Fitting a minibinder to an AIR synthase-related protein

This site on an AIR synthase-related protein from Atopobiaceae poses two chemical problems side by side. Its strands present nonpolar side chains and small glycines, while a neighbouring helix carries a row of acidic residues. Covering nonpolar surface is generally favourable, but stripping water from a charge is costly unless a partner replaces it. Here a 90-residue minibinder has to deal with both.

The target sequence is: MGDGEAKGATEFAAEYPELAARMVKALSRADEAETPWPVSMSFVASHDIVAIIGNLPGSDEDSDETSSEVIDSVIDAAVSRGLIHSAREVGEDGLAIAVARCCRGGSIGCYIAVDDHEIRPEDAEVALAGCVLVSLPCDRVEQLADALDDVDVPYAALGQVGGDHIIVAGVPSNETYVDLALSEL

The starting binder is: SLSEPAELIAEATVIIKDADGRVYPVELYAVNKETGKPALLLAVVDEDGNVLMEVAMEVKDPELAQKQMEEFPLFFAVMALMALRKARRQ

Predicted structure:
């Protein structure tokens, strides 16, 4: 029994050092992603909220996945309403690479929280391929949430744009998995 | 304000404004719970100070949690608001 024992942030970081290395390696290649939306593909403004939209792992939708046509349509509407500063589809390389691309392209850092209560961060990262990573002003979040709720499209707030580091941390553990200075890219 | 007895370590208030201009003050607390386990408490309050929603998360490092709350307060406020939205849809 692990009574009274707690892992520190350094111990978690040692357990997942490959995420930061994967970000650095991926950024040595040109960004070939394209977006169908007329907004930035990279983070734009400090203090923006980072969110993920799409069929998220661990939601209580067993067999009722929302169609990509519905998801694309509601994002199109949100963009037309000026709710969103940036949008990027998460590719097969996963969430961490998508985040790194947004930070590199925008020359701005972020804090990203991942749910590490019951699943490992690497498993959650891969399951997000095909979702859309967005950033938006904090005062637009409820309008976006209303639009998504109206059509039952899943979403979650992931973090905040700002700073000069890419930070990925666990919630509820509050362990740091990535703390990468933009100057090292 | 807190809804339960707790040892207060840190406190902040973040203001969220929606598109209609409605203001949602969100109180953020880093606290030691009665059990001696540190936690981050996020509370959405109305203009009269009534607590509309509370979210509690155990944290292993309350000083780091406080630092992150101070650096990225809007994310934690949005988490509390999203929890309130989920509760209201039930």
């Amino acid at each position: 029994m692990g009574d009274g024992e707690a892992k520190g942030a350094t111990e978690f970081a040692a357990e997942y050092p490959e995420l930061a290395a994967r970000m650095v390696k991926a950024l040595s290649r040109a960004d070939e992603a394209e977006t169908p939306w007329p907004v930035s593909m990279s983070f734009v403004a400090s203090h923006d909220i980072v969110a993920i939209i799409g069929n998220l792992p661990g939601s209580d939708e067993d067999s009722d996945e929302t169609s990509s046509e519905v998801i694309d349509s509601v994002i199109d509407a949100a963009v037309s309403r000026g709710l969103i500063h940036s949008a990027r589809e998460v590719g097969e390389d996963g969430l961490a690479i998508a985040v790194a691309r947004c930070c590199r392209g925008g020359s701005i850092g972020c804090y990203i929280a991942v749910d590490d209560h019951e699943i490992r961060p690497e498993d959650a990262e891969v399951a997000l391929a095909g979702c859309v990573l967005v950033s938006l002003p904090c005062d637009r979040v409820e309008q976006l949430a209303d639009a998504l709720d109206d059509v039952d499209v899943p979403y979650a707030a992931l973090g905040q744009v700002g700073g000069d580091h890419i930070i990925v941390a666990g919630v509820p553990s509050n362990e740091t998995y990535v703390d990468l200075a933009l100057s090292e890219l | 304000s807190l809804s339960e007895p707790a040892e207060l370590i840190a406190e902040a208030t973040v203001i969220i404004k929606d598109a209609d201009g409605r203001v949602y003050p969100v109180e953020l607390y880093a606290v030691n719970k009665e059990t001696g386990k540190p936690a981050l408490l996020l509370a959405v309050v109305d203009e009269d100070g009534n607590v509309l929603m509370e979210v509690a998360m155990e944290v292993k490092d309350p000083e780091l949690a406080q630092k992150q709350m101070e650096e990225f307060p809007l994310f934690f406020a949005v988490m509390a608001l999203m929890a309130l939205r989920k509760a209201r849809r039930q």

Every structure and effect described here comes from computation, and none is measured.

At the start, the binder's second helix supplies most of the contacts. Its Leu74 and Phe75 lie against the target's strands and make backbone hydrogen bonds to target Gln160. Binder Gln68, Phe72, Phe75 and Phe76 gather around target Tyr111, while binder Arg85 and Arg89 pair with aspartates. All substitutions are in the binder, and each variant is built on the running best.

The Gln68→His/Arg85→Ile variant is predicted to have higher affinity than the starting design. In the first helix, His68 keeps the glutamine's contact with target Tyr111. In the second, Ile85 gives up salt bridges to target Asp146 and Asp149 and rests against Glu142 and Ala145. Binder Lys86 now pairs with Asp149, which may cushion that loss. Binder Lys60 and Met82 also gain contacts, while Arg89 loses its bridge to target Asp152. Neither substitution can be credited alone, and both enter the running best.

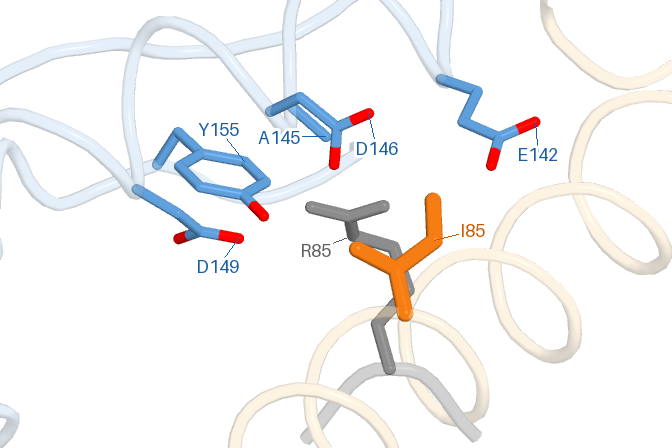
Arg85→Ile near target Glu142, Ala145, Asp146 and Asp149, with the old side chain in gray, the new one in orange and target residues in blue. In every panel, a dashed line is a polar contact in that particular model; the discussion ignores those that don't recur across predictions.

Ala19→Glu/His68→Ala/Phe76→Leu is classed as strongly affinity-reducing in the prediction. Glu19 reaches from a loop to touch target Arg140 and hydrogen-bond to Gln143, which alanine only grazed. However, Ala68 and Leu76 both lose steady contact with target Tyr111, and binder Phe72 parts from target Ile167. Removing rings around the tyrosine probably costs more than the new polar contact returns. The running best stays.

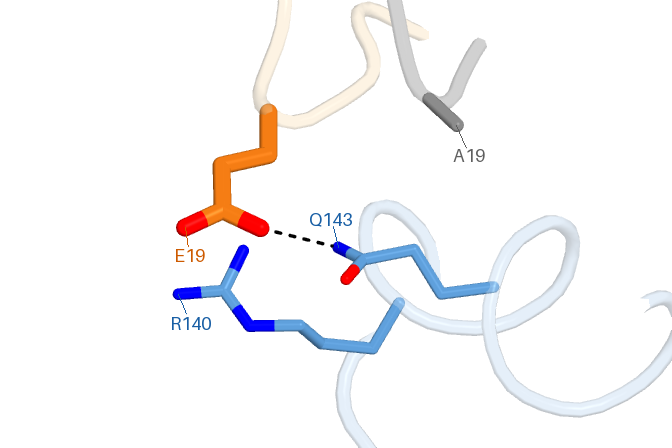
Ala19→Glu with target Arg140 and Gln143, the old binder overlaid on the new pose.

With Ala65→Thr/Pro73→Gln/Leu74→Gln in place, the target is expected to be engaged far worse than by the running best. The binder cannot be placed reliably, so only the old contacts offer clues. Ala65 and Pro73 scarcely reach the target, whereas Leu74 covers its His47 and Cys138. A polar amide may suit that patch poorly, and losing proline may disturb the start of the second helix. None of the three is kept.

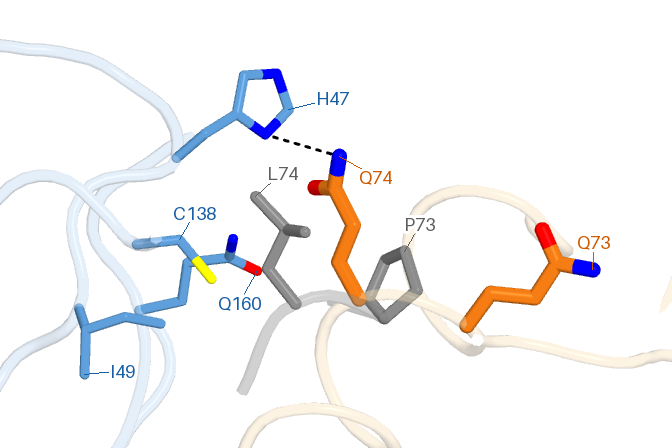
Leu74→Gln and Pro73→Gln beside target His47, Ile49, Cys138 and Gln160.

The Asp18→His/Leu74→Trp/Met82→Val variant sharply reduces predicted affinity and is dropped, with no dependable model of the complex. Replacing Asp18 in the first strand removes a negative charge near target Glu142, which looks helpful on paper. But tryptophan may be too bulky at position 74, and valine lacks the reach that lets Met82 touch target Val141, Tyr155 and Ala157.

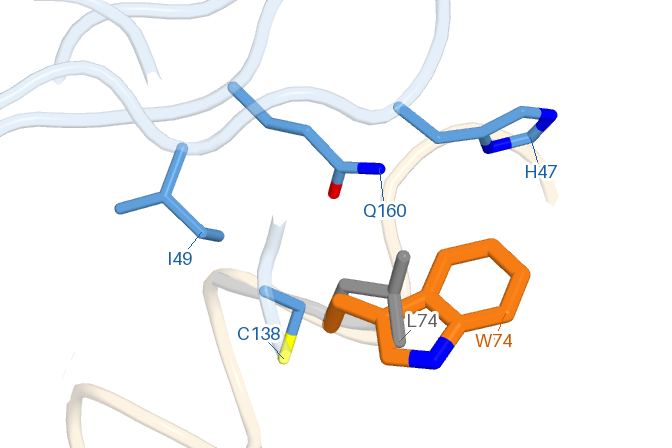
Leu74→Trp beside target His47, Ile49, Cys138 and Gln160.

For Ser3→Asp/Ala30→Leu/Leu74→Tyr, the computed classification is affinity-enhancing. Tyr74 preserves the contacts with target His47 and Cys138 and the backbone hydrogen bond to Gln160, and now also lies against Gln160. A flat ring with a polar tip plausibly suits this partly polar patch. Positions 3 and 30 have no steady target contact before or after, so tyrosine is the likeliest contributor, although it is not tested alone. All three are carried forward.

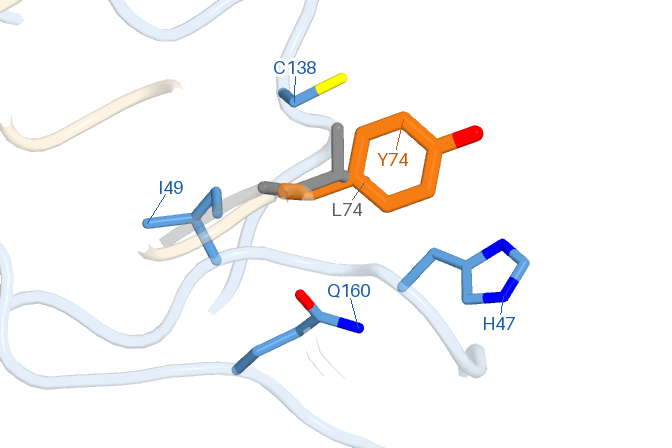
Leu74→Tyr beside target His47, Ile49, Cys138 and Gln160.

With Lys60→Arg/Phe72→Tyr/Pro73→Ile, modelled binding is far weaker than for the running best, and the binder's position becomes uncertain. Arginine retains the charge that loop residue Lys60 uses to pair with target Glu175. Phe72, in the loop before the second helix, nestles among target Cys110, Tyr111, Gln160, Gly162 and Ile167, where even an added hydroxyl might be awkward. The lost proline is another suspect. The variant is set aside.

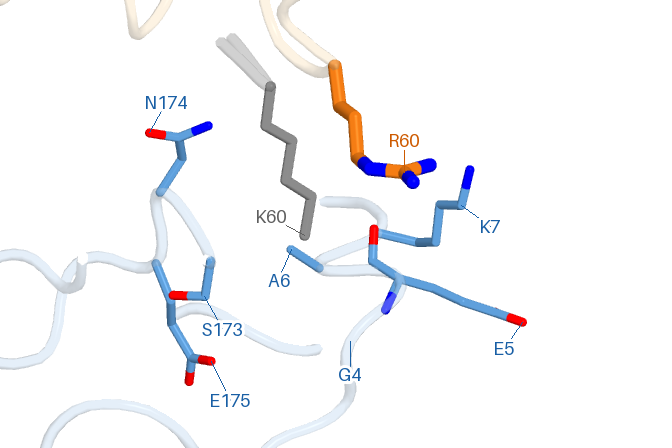
Lys60→Arg with target residues including Ser173, Asn174 and Glu175.

Ile16→Met/Phe72→Met/Phe75→His is predicted to be a strongly affinity-reducing change and is not kept. No trustworthy arrangement emerges. In the running best, Ile16 touches target Cys138, and Phe75 spans target Tyr111, Ala113, Ala157, Leu158 and Gly159. A smaller, more polar histidine probably covers that surface less well, especially with a flexible methionine replacing the ring at 72.

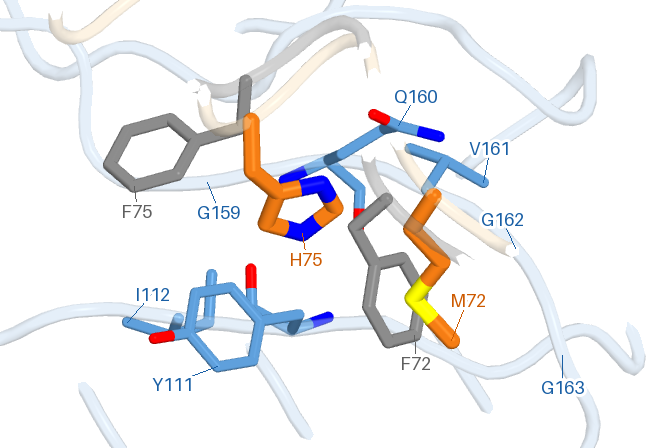
Phe75→His and Phe72→Met overlaid on the earlier pose, near target Tyr111, Gly159, Gln160 and Gly162.

His68→Ala/Phe72→Asn/Phe76→Leu falls in the strongly affinity-reducing class by computation, leaving the running best unchanged. All three original rings touch target Tyr111, and those at 68 and 72 also meet Ile167. The new contacts cannot be read with confidence, but smaller, nonaromatic side chains would plausibly dismantle this cluster.

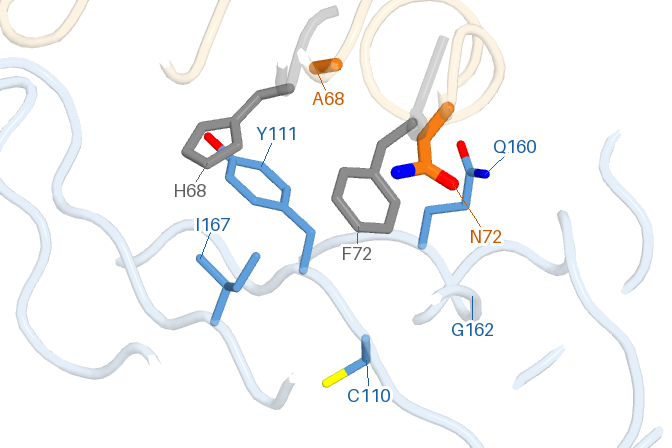
Phe72→Asn and His68→Ala overlaid on the earlier pose, near target Cys110, Tyr111 and Ile167.

Carrying Glu47→Ala/Lys60→Glu/Phe72→Asn/Gln90→Arg, the binder is predicted to engage the target far worse, and it finds no clear placement. Binder loop positions 47 and 90 have no steady contacts to lose. The likelier trouble is that Glu60 puts a negative charge where lysine paired with target Glu175, while Asn72 offers a small amide in place of a broad nonpolar ring. These substitutions are discarded.

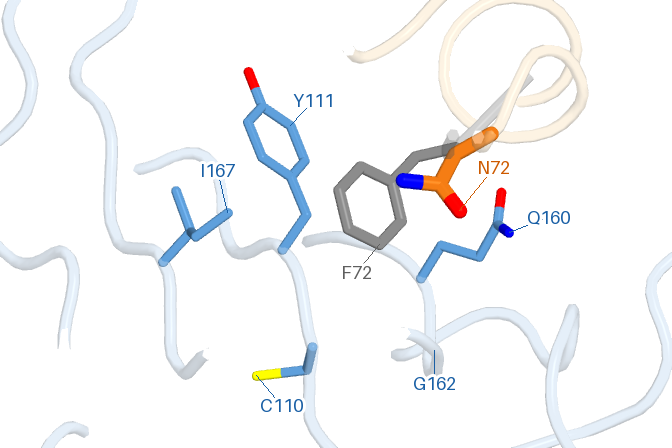
Phe72→Asn overlaid on the earlier pose, among target Cys110, Tyr111, Gln160, Gly162 and Ile167.

The Ala19→Glu/Val23→Asp/Phe72→Asn/Ile85→Arg variant greatly lowers expected affinity and is also left behind. Ala19 normally rests on target Gln143, and Val23 sits in the second strand without a steady target contact. Arginine at 85 formed salt bridges in the starting design, but with no reliable pose there is no telling whether they return. Losing Phe72 or charging a strand position could outweigh any such benefit.

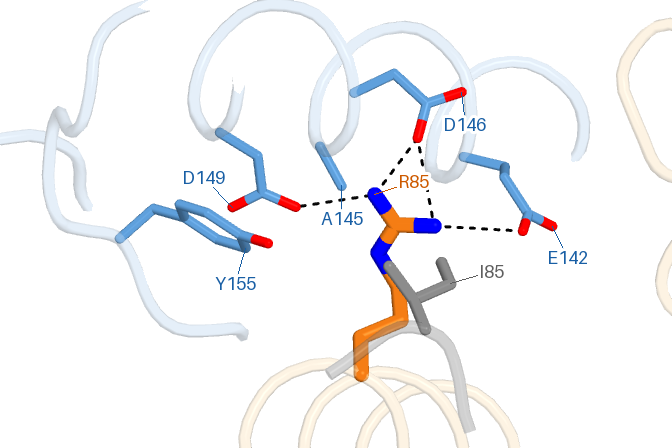
Ile85→Arg near target Glu142, Ala145, Asp146 and Asp149.

The prediction for Ala19→Val/Phe72→Asn/Phe75→Glu is strongly affinity-reducing, with the complex left unresolved. Valine adds modest bulk beside target Gln143, while the other substitutions remove both phenylalanines that spread across the target's strands. Glutamate at 75 seems especially ill suited, since it would bury a charge against largely nonpolar surface. The running best stands.

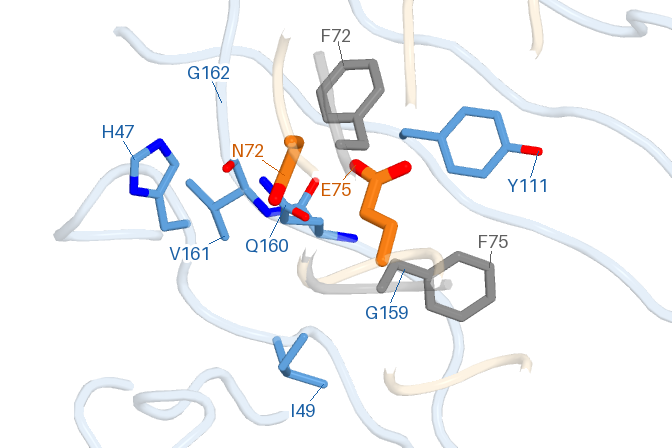
Phe75→Glu and Phe72→Asn overlaid on the earlier pose, near target Tyr111, Gly159 and Gln160.

With Leu64→Val/Val78→Tyr/Ile85→Leu/Arg89→Tyr in place, computed binding is far worse than for the running best. Position 64 still only brushes target Thr176, but contacts fall away along the second helix. Tyr78 keeps target Val141 and loses Ile49, Leu85 keeps target Glu142 and loses Ala145, and Tyr89 forfeits the salt bridges to target Asp146, Asp149 and Asp150. Binder Met82 also leaves target Tyr155 and Ala157. Perhaps the large ring at 78 props the helix away just as its charged anchor disappears. Nothing is carried forward.

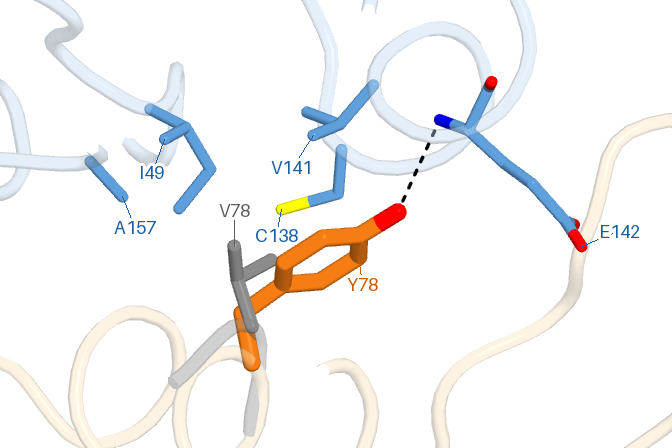
Val78→Tyr among target Ile49, Cys138, Val141, Glu142 and Ala157.

Glu58→Val/Leu64→Gln/Phe76→Thr brings a large drop in predicted affinity and is rejected, with no convincing bound structure. Glu58, in the fourth strand, and Leu64, in the first helix, only skim target Asn174 and Thr176, respectively. Threonine at 76 removes a ring from target Tyr111 and is generally less comfortable in a helix. That may explain the result, though the other substitutions could affect the binder's own fold.

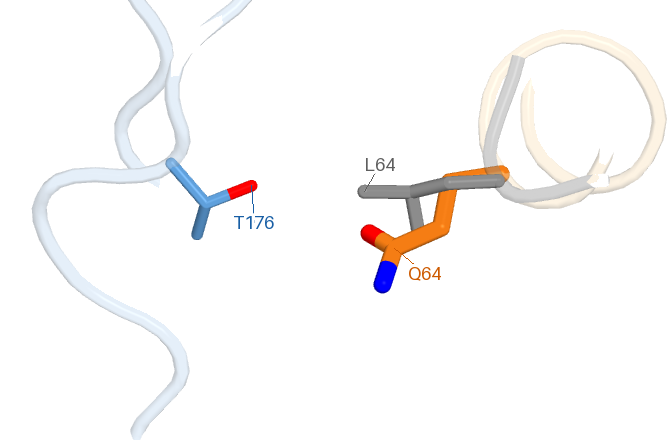
Leu64→Gln overlaid on the earlier pose, beside target Thr176.

Asp18→His/Ala19→His/Glu71→Ile/Phe72→Ile is classified as strongly reducing modelled affinity, and it is not retained. The first three positions lie near target Glu142, Gln143 and Gln160, respectively, but their new contacts are uncertain. Isoleucine keeps position 72 nonpolar without reproducing a flat ring, so shape may matter there as well as greasiness. Four simultaneous substitutions make that a tentative reading.

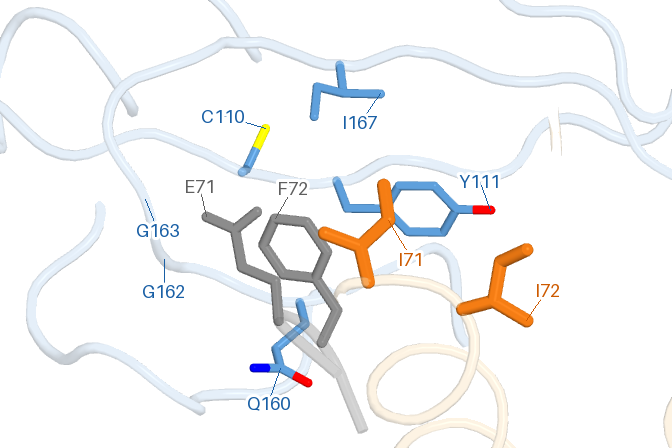
Phe72→Ile and Glu71→Ile overlaid on the earlier pose, near target Tyr111, Gln160 and Ile167.

With Ala19→Val/Glu58→Tyr/Phe72→Met/Phe76→Leu, the target is expected to be held far more weakly, so the running best remains. There is no secure pose to inspect. Positions 19 and 58 gain bulk at the margins of the interface, while 72 and 76 stay hydrophobic but lose their rings. This again suggests that the surface around target Tyr111 prefers aromatic partners.

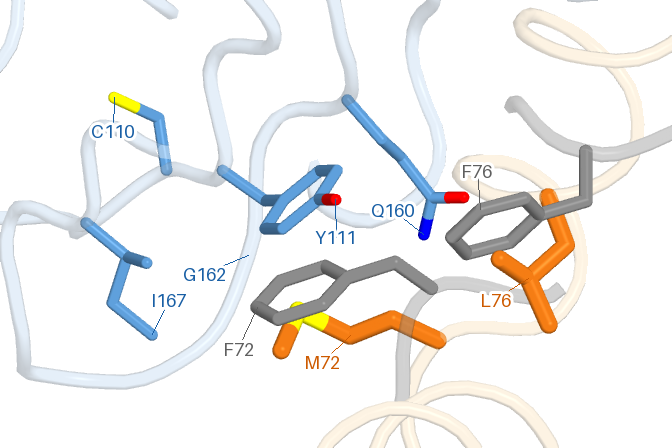
Phe72→Met and Phe76→Leu overlaid on the earlier pose, near target Cys110, Tyr111 and Ile167.

The Ile16→Leu/His68→Arg/Pro73→Val/Tyr74→Gln variant is computed to lose much of its affinity and is dropped. Its placement is unreliable, and several causes are possible. Glutamine removes the ring lying on target His47, Cys138 and Gln160, arginine brings a charge toward target Tyr111 and Ile167, and leucine reshapes a contact with Cys138. The proline is gone as well.

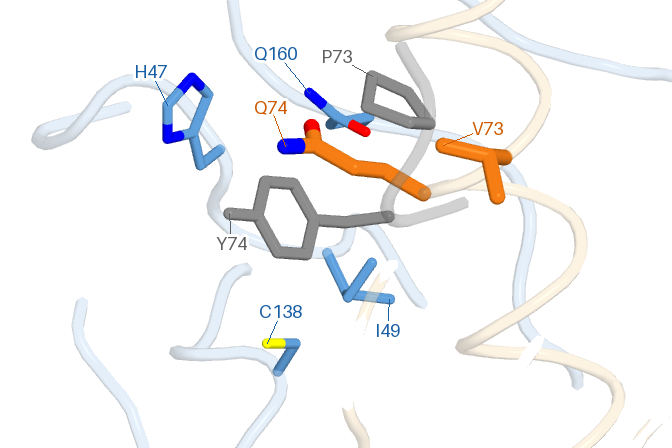
Tyr74→Gln and Pro73→Val overlaid on the earlier pose, beside target His47, Ile49, Cys138 and Gln160.

For Lys60→Arg/Pro73→Ala, the predicted class is strongly affinity-reducing, with no well-defined complex. The contacts do not readily explain it, since arginine could still pair with target Glu175 and Pro73 hardly meets target Gln160. Proline restricts the backbone, so at the start of the second helix it may help position the aromatic residues on either side. Arginine cannot be cleared, however, and neither substitution is kept.

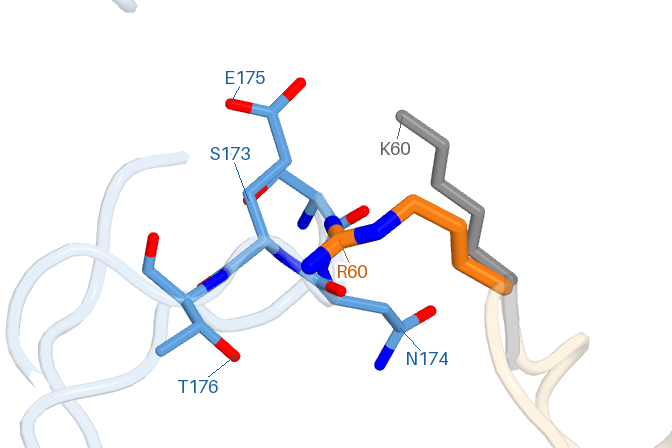
Lys60→Arg overlaid on the earlier pose, beside target Ser173, Asn174, Glu175 and Thr176.

With Arg22→Glu/Tyr24→Lys/Leu81→Val/Ile85→Arg in place, the target is predicted to be engaged better than by the running best. Lys24, in the second strand, forms a salt bridge to target Glu142, and Val81, in the second helix, leans on the same residue. Neither predecessor made steady contact. Arg85 keeps isoleucine's contacts with target Glu142 and Ala145 and adds salt bridges to Glu142, Asp146 and Asp149. Position 22 stays out of contact. Binder Asp18 no longer sits close to the like charge of Glu142, although Met82 loses target Tyr155 and Ala157. Better charge matching along the acidic helix is a reasonable explanation for the combined gain, and all four substitutions are kept.

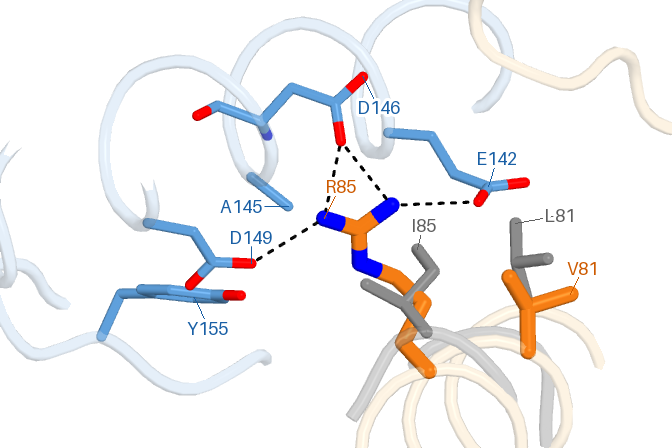
Ile85→Arg and Leu81→Val near target Glu142, Ala145, Asp146 and Asp149.

That variant is the best overall, with a confidently modelled interface and far better predicted binding than the start. It carries Ser3→Asp/Arg22→Glu/Tyr24→Lys/Ala30→Leu/Gln68→His/Leu74→Tyr/Leu81→Val, with position 85 back at its original arginine.

Its sequence is: SLDEPAELIAEATVIIKDADGEVKPVELYLVNKETGKPALLLAVVDEDGNVLMEVAMEVKDPELAQKHMEEFPYFFAVMAVMALRKARRQ

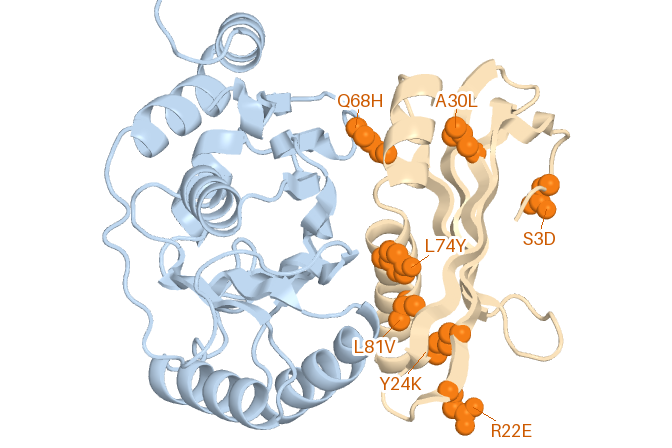
The whole final complex, with the target in pale blue, the binder in pale orange and side chains that differ from the start as orange spheres.

For this target, the predictions favor an aromatic cluster over the strands. Binder Phe72 and Phe75 cover the broadest surface, His68 and Phe76 join them around target Tyr111, and Tyr74 lies against target His47, Cys138 and Gln160. The backbone at 74 and 75 hydrogen-bonds to Gln160, perhaps held in shape by Pro73. Further along, compact Val78 and flexible Met82 supply nonpolar contact with target Val141.

Around that core, the predictions favor positive side chains: Lys24 facing target Glu142, Lys60 facing target Glu175, and Arg85 and Arg89 along the acidic helix. Position 85 seems to depend on context, because isoleucine and arginine each appear in an improved variant. The changes to avoid are replacing the phenylalanines or the proline, putting glutamine or tryptophan at 74, enlarging 78, and removing the positive charge at 60 or 89. Each was tried only alongside other substitutions, so the predictions support the overall pattern more firmly than any single rule.